Minibinder design against an eCIS core domain-containing protein

The binder covers a mostly helical surface of an eCIS core domain-containing protein from Micrococcaceae, where leucines and phenylalanines form a hydrophobic strip with several arginines alongside. All complexes described here are computer models, and the binding outcomes are predictions drawn from them, not measurements.

Target sequence: MNSRDRLRSALNWVNGSTLLGLALAKLAGCEIRPAPRGLLFAHGYSPGLPKASAFTVGNVVLFRAGHAEVARRPSLVAHEARHSAQYALCFGVPFFPAYFFFAGLSWLLTGDPASRNPFERAAGLQAGGYTERPVRPALRRVLRRRVLRRVSVPRRISVPHRPAPGRQPRPPRLPGQ

Starting binder sequence: LFELMQYIMGEDELDEFMDEMDEAVELALDLIDALSDDDDDDDLFSFFRFFLFNLKKFVIQYKKYKRSQ

The binder has 69 residues and three helices. Helix 1 lies against target Leu7, Leu11 and Leu89. Helix 2 runs from target Arg82 across Phe119, Pro118 and Phe102 to Leu105 and Leu109, while helix 3 covers target Phe101 and Phe102. Each trial makes one or more swaps in the parent, the best design so far, and is compared with it.

Trial 1. Y7Q is predicted to strengthen binding. In helix 1, binder Tyr7 rests against target Ser3, Arg4 and Leu7 and hydrogen-bonds to Ser3. Gln7 keeps only a backbone hydrogen bond to Arg4, and binder Glu13 loses its salt bridge to target Arg82. A smaller polar side chain may suit this edge, but the contacts alone do not explain the gain. This design becomes the parent.

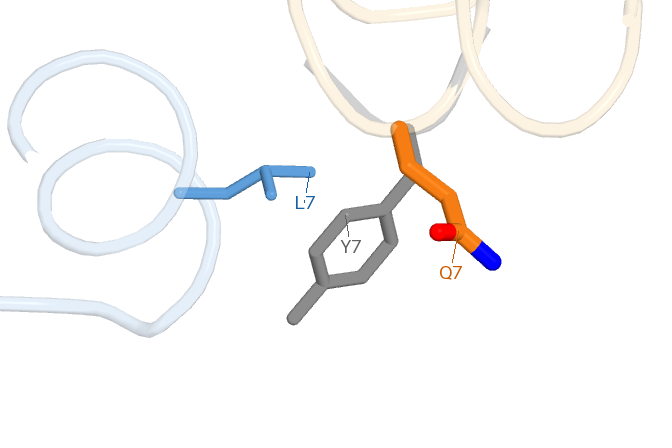
Y7Q beside target Leu7, with the old binder laid onto the new pose, the old side chain in gray, the new one in orange and the target in blue. Throughout, dashed lines are the polar contacts of just the one model drawn; only those that persist from model to model count as bonds in the text.

Trial 2. E26D/D33H leaves predicted affinity about level. Neither helix 2 position has a steady partner in the parent. As the binder shifts, its Asp26 forms a salt bridge with target Arg150, and its His33 and Asp30 meet target Arg146. These contacts may be too exposed to water to add much. Neither swap is kept.

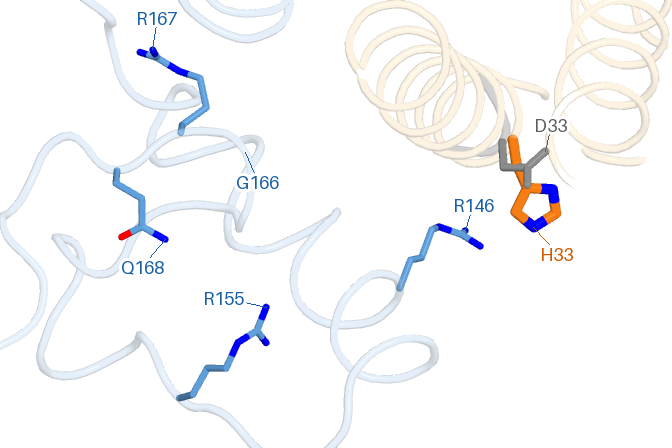
D33H with target Arg146, Arg155, Gly166, Arg167 and Gln168.

Trial 3. K64E is predicted to be tolerated, without benefit. The swap reverses a charge in helix 3, but neither lysine nor glutamate holds a target contact there. Extra negative charge at this position seems to do little, even against an arginine-rich target. The parent keeps Lys64.

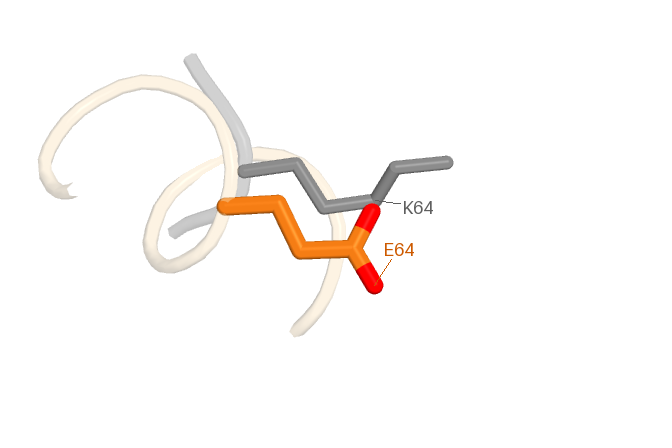
K64E, with no target residue close enough to be drawn.

Trial 4. D33A/R67K makes no appreciable difference to predicted binding. Binder Ala33 gains a backbone hydrogen bond to target Arg146, while position 67 in helix 3 stays free of the target with either basic residue. The added bond brings no evident advantage, and the parent stands.

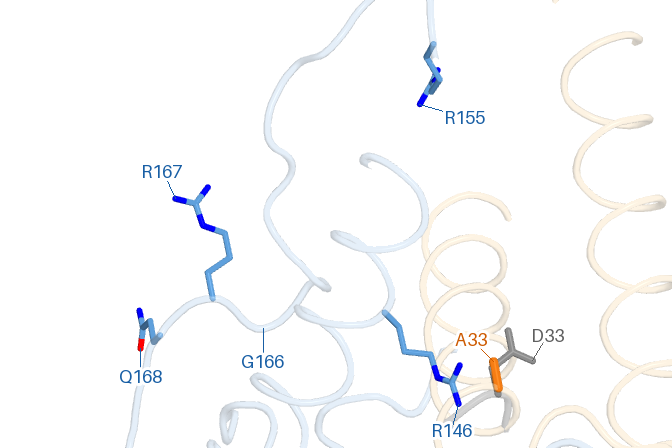
D33A with target Arg146, Arg155 and Gly166 through Gln168.

Trial 5. A28V gives a predicted loss. Binder Ala28 in helix 2 sits against target Leu105. Valine still touches that leucine, but the pose shifts and binder Leu31 loses contact with target Leu109. Valine is bulkier, branches close to the backbone and favors helices less than alanine does, so it may disturb a close fit. Ala28 stays.

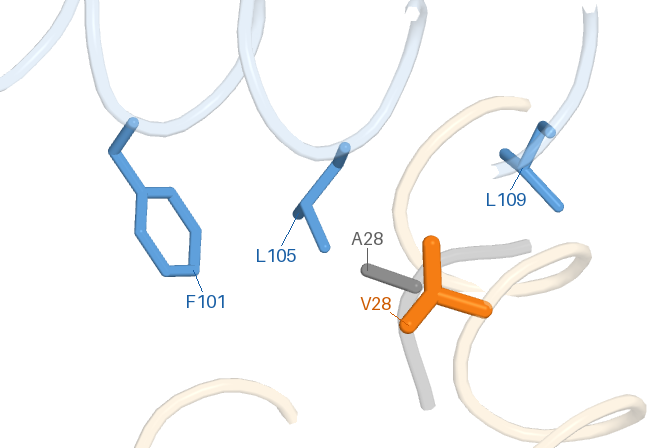
A28V among target Phe101, Leu105 and Leu109.

Trial 6. With F48L/F51R, predicted affinity is about the same. Both helix 3 phenylalanines lie against target Phe101 in the parent. Leu48 preserves that contact, whereas Arg51 does not, and binder Leu31 again parts from target Leu109. The Phe101 patch apparently can do without these aromatic rings, and losing the Leu109 contact is unlikely to explain trial 5 by itself. The swaps are set aside.

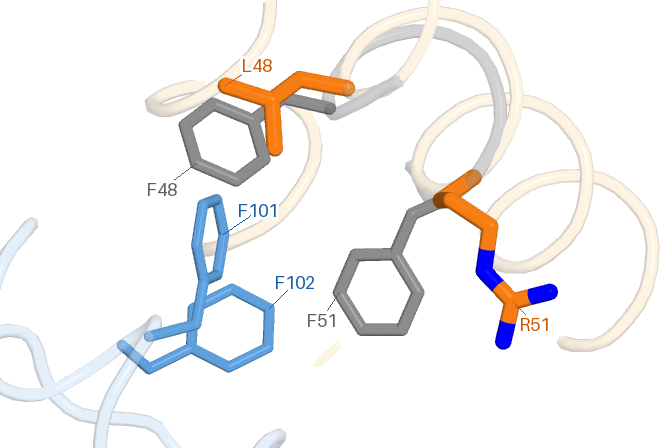
F48L/F51R beside target Phe101 and Phe102.

Trial 7. L29I is predicted to be neutral. Although it neighbors Ala28 in helix 2, binder position 29 makes no lasting target contact with either side chain. Branching near the backbone is accepted here, which suggests that the trouble with Val28 comes from its place in the interface. Leu29 is retained.

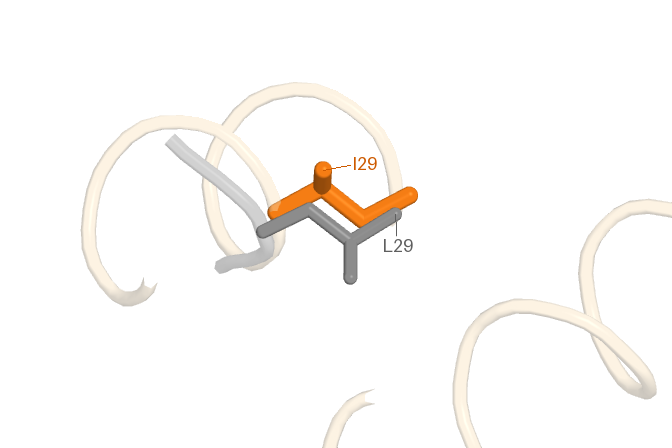
L29I, with no target residue within drawing range.

Trial 8. S36Y brings neither a predicted gain nor a loss. Binder Ser36 lies in the loop after helix 2 and has no steady contact with the target. The much larger tyrosine finds no partner either, and it is not carried forward.

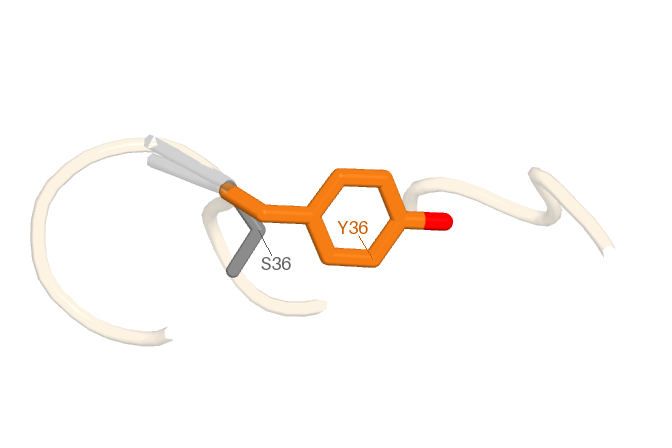
S36Y, with no target residue near enough to show.

Trial 9. D30E has little effect on predicted affinity. Binder Asp30 in helix 2 only grazes target Leu143, while the longer glutamate lies against Val147. The binder also moves, and its Glu23 forms a salt bridge with target Arg116. As in trial 2, a new charge pair comes without an overall improvement, so the parent is unchanged.

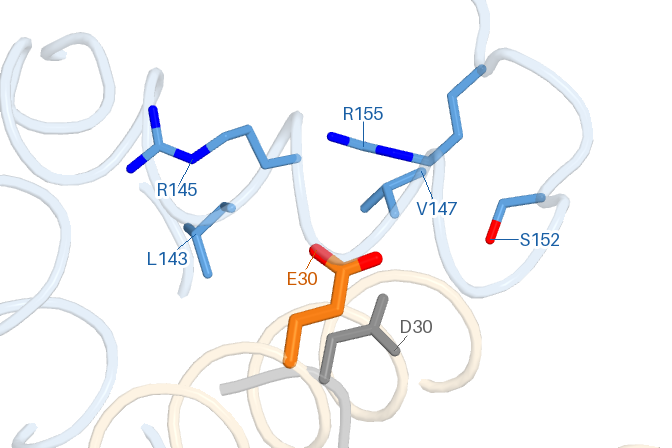
D30E with target Leu143, Arg145, Val147, Ser152 and Arg155.

Trial 10. A34N is predicted to bind about as well as the parent. Late in helix 2, binder Ala34 just brushes target Val142. Asn34 makes fuller contact in a shifted pose, and binder Asp30 settles against target Leu143. Both pairings put polar groups beside hydrophobic ones, which may be why they add little. The swap is dropped.

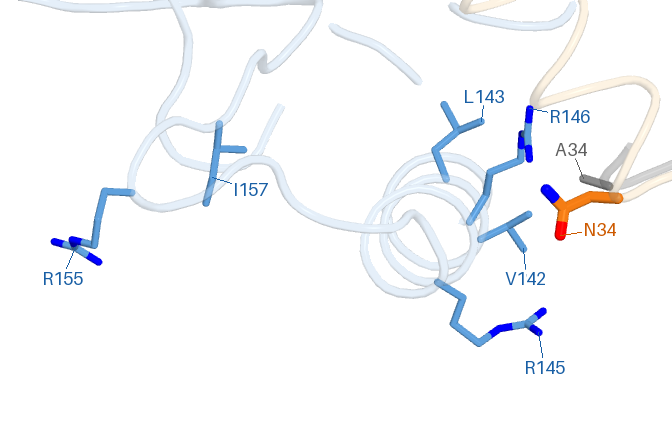
A34N with target Val142, Leu143, Arg145, Arg146, Arg155 and Ile157.

Trial 11. L31F/L55V produces no clear change in predicted binding. In helix 2, binder Leu31 touches target Leu105 and Leu109, and the larger Phe31 also reaches Leu108 and Leu139. In helix 3, shortening Leu55 to valine removes its contact with target Phe102. The pose shifts as well. Better packing at one site may offset poorer packing at the other, though this trial cannot separate them. The parent keeps both leucines.

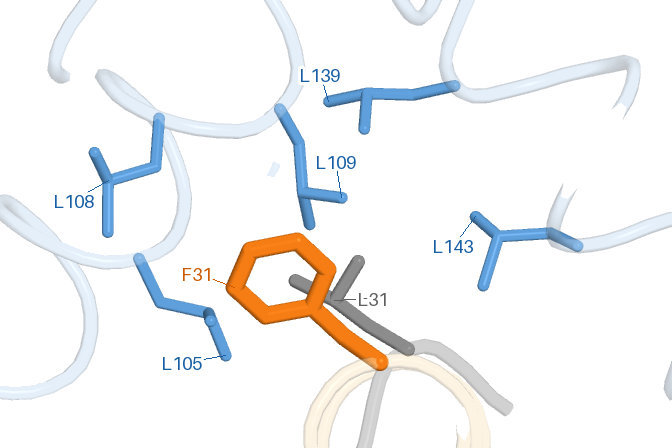
L31F among target Leu105, Leu108, Leu109, Leu139 and Leu143.

Trial 12. D33S leaves predicted affinity roughly where it was. Binder Asp33 has no steady partner, and serine makes only glancing contact with target Arg146. Histidine, alanine and serine have now all appeared here in designs level with the parent, suggesting a permissive position. Asp33 remains.

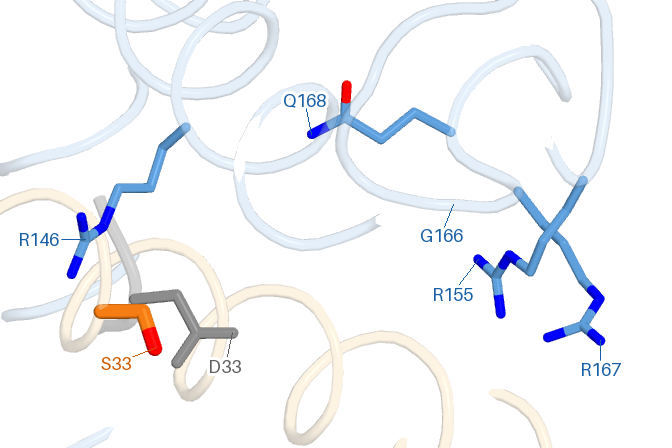
D33S with target Arg146, Arg155, Gly166, Arg167 and Gln168.

Trial 13. F50S is predicted to be tolerated but offers no advantage. Neither residue at this helix 3 position holds on to the target, yet the pose changes. Binder Glu23 and Asp33 gain salt bridges to target Arg116 and Arg146, respectively, while binder Leu27 loses contact with Arg116. Removing the ring may change how the binder's helices settle together. The swap is not adopted.

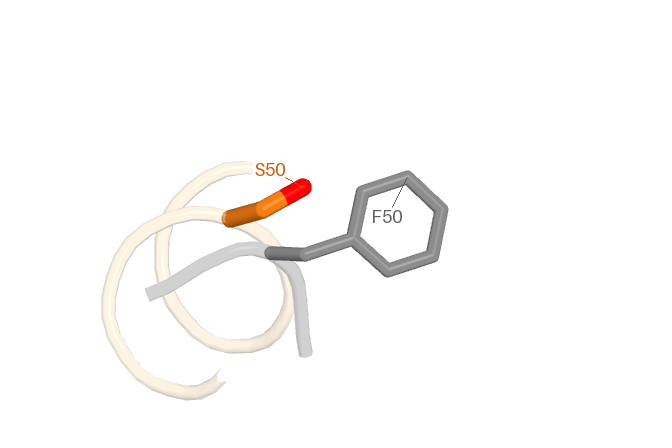
F50S, with no target residue close enough to appear.

Trial 14. F53K comes out even with the parent in predicted binding. A charged side chain replaces an aromatic one in helix 3 and the binder repositions, but neither residue engages the target consistently. The interface appears not to rely on this ring, although the parent keeps it.

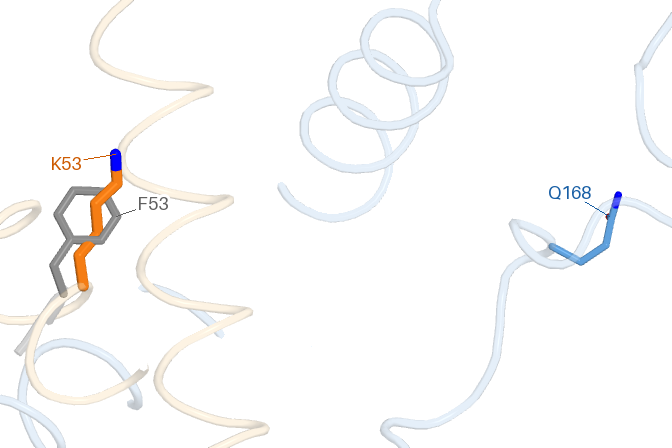
F53K with target Gln168.

Trial 15. M5Y/I8L is neutral for predicted affinity. In helix 1, Tyr5 maintains methionine's contact with target Leu89 and adds a hydrogen bond to its backbone. Binder Leu8, like isoleucine, touches target Leu7, Ala88 and Leu89, but trades Leu11 for Arg8. This patch seems to accept different large side chains that keep it covered. Met5 and Ile8 stay.

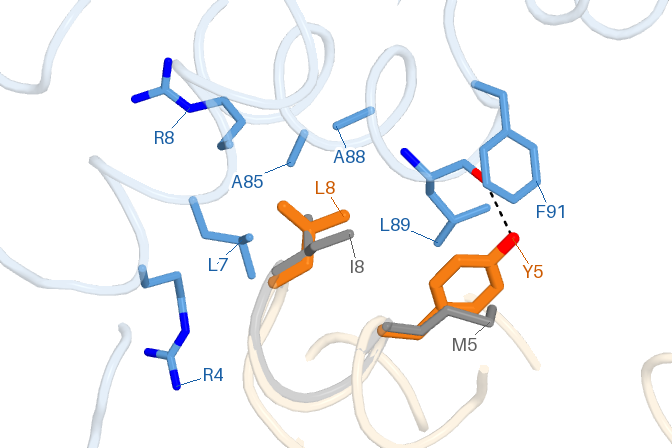
M5Y/I8L, with the old binder laid onto the new pose, among target Arg4, Leu7, Arg8, Ala85, Ala88, Leu89 and Phe91.

Trial 16. D37W scarcely alters predicted binding. Binder Asp37, in the loop after helix 2, pairs with target Arg146 in the starting design but has no steady contact in the parent. Tryptophan gains none despite a shift in pose. As at position 36, a large ring apparently finds nothing to cover, and it is left out.

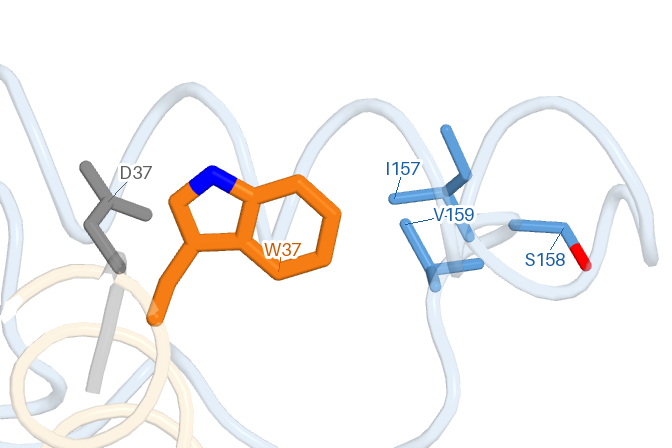
D37W with target Ile157, Ser158 and Val159.

Trial 17. L1Q/L31F yields a predicted gain. At the binder's N-terminus, neither Leu1 nor Gln1 has a lasting target contact. Phe31 again extends leucine's contacts with target Leu105 and Leu109 to Leu108 and Leu139, this time with binder Leu55 intact. Fuller packing in this leucine cluster is a plausible cause, and it fits trial 11 if L55V cancels the benefit there. However, L31F is never tested alone, so Gln1 may contribute. Both swaps pass into the new parent.

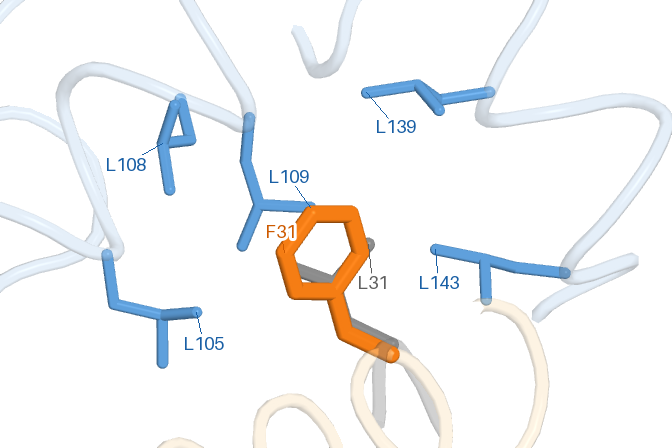
L31F with target Leu105, Leu108, Leu109, Leu139 and Leu143.

Trial 18. E13D leaves predicted affinity essentially unchanged. Early in helix 2, binder Glu13 rests against target Arg82, and the shorter aspartate forms a salt bridge with it. Aspartate's weaker preference for helices, or the cost of shedding water, may offset the attraction. Glu13 is kept.

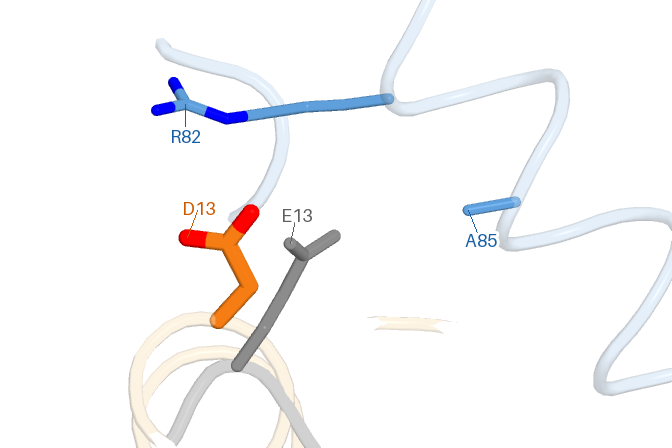
E13D beside target Arg82 and Ala85.

The best design overall comes from trial 17 and carries L1Q/Y7Q/L31F. Its predicted affinity is far higher than that of the starting design, and its interface is modeled with confidence.

Final binder sequence: QFELMQQIMGEDELDEFMDEMDEAVELALDFIDALSDDDDDDDLFSFFRFFLFNLKKFVIQYKKYKRSQ

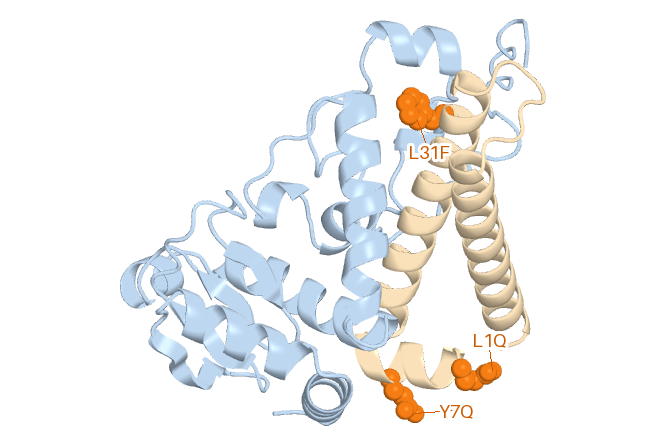
The whole final complex, with the target in pale blue, the binder in pale orange and the side chains changed by L1Q/Y7Q/L31F as orange spheres.

The predictions favor a binder that covers the target's hydrophobic strip with well-fitted nonpolar side chains. Binder Met5, Met9 and Leu14 gather around target Leu89, and binder Ile8 covers target Leu7 and Leu11. Binder Phe17, Met21 and Ala24 span the patch formed by target Phe102, Pro118 and Phe119, with binder Leu27 against target Leu109 and an acidic Glu20 paired with target Arg121. From helix 3, Phe48, Phe51, Leu52 and Leu55 cover target Phe101 and Phe102, though the rings at 48 and 51 appear replaceable. Many of these positions are never varied, so their importance is inferred from contacts alone.

The favored combination has glutamine at binder position 7, a small alanine at 28 and an aromatic ring at 31 facing the target's leucine cluster, alongside Gln1 and Leu55. The predictions argue against valine at 28 and, less directly, against shortening Leu55. They show little return from extra salt bridges to the surrounding arginines, polar side chains set against hydrophobic ones, or large aromatics in the loop after helix 2.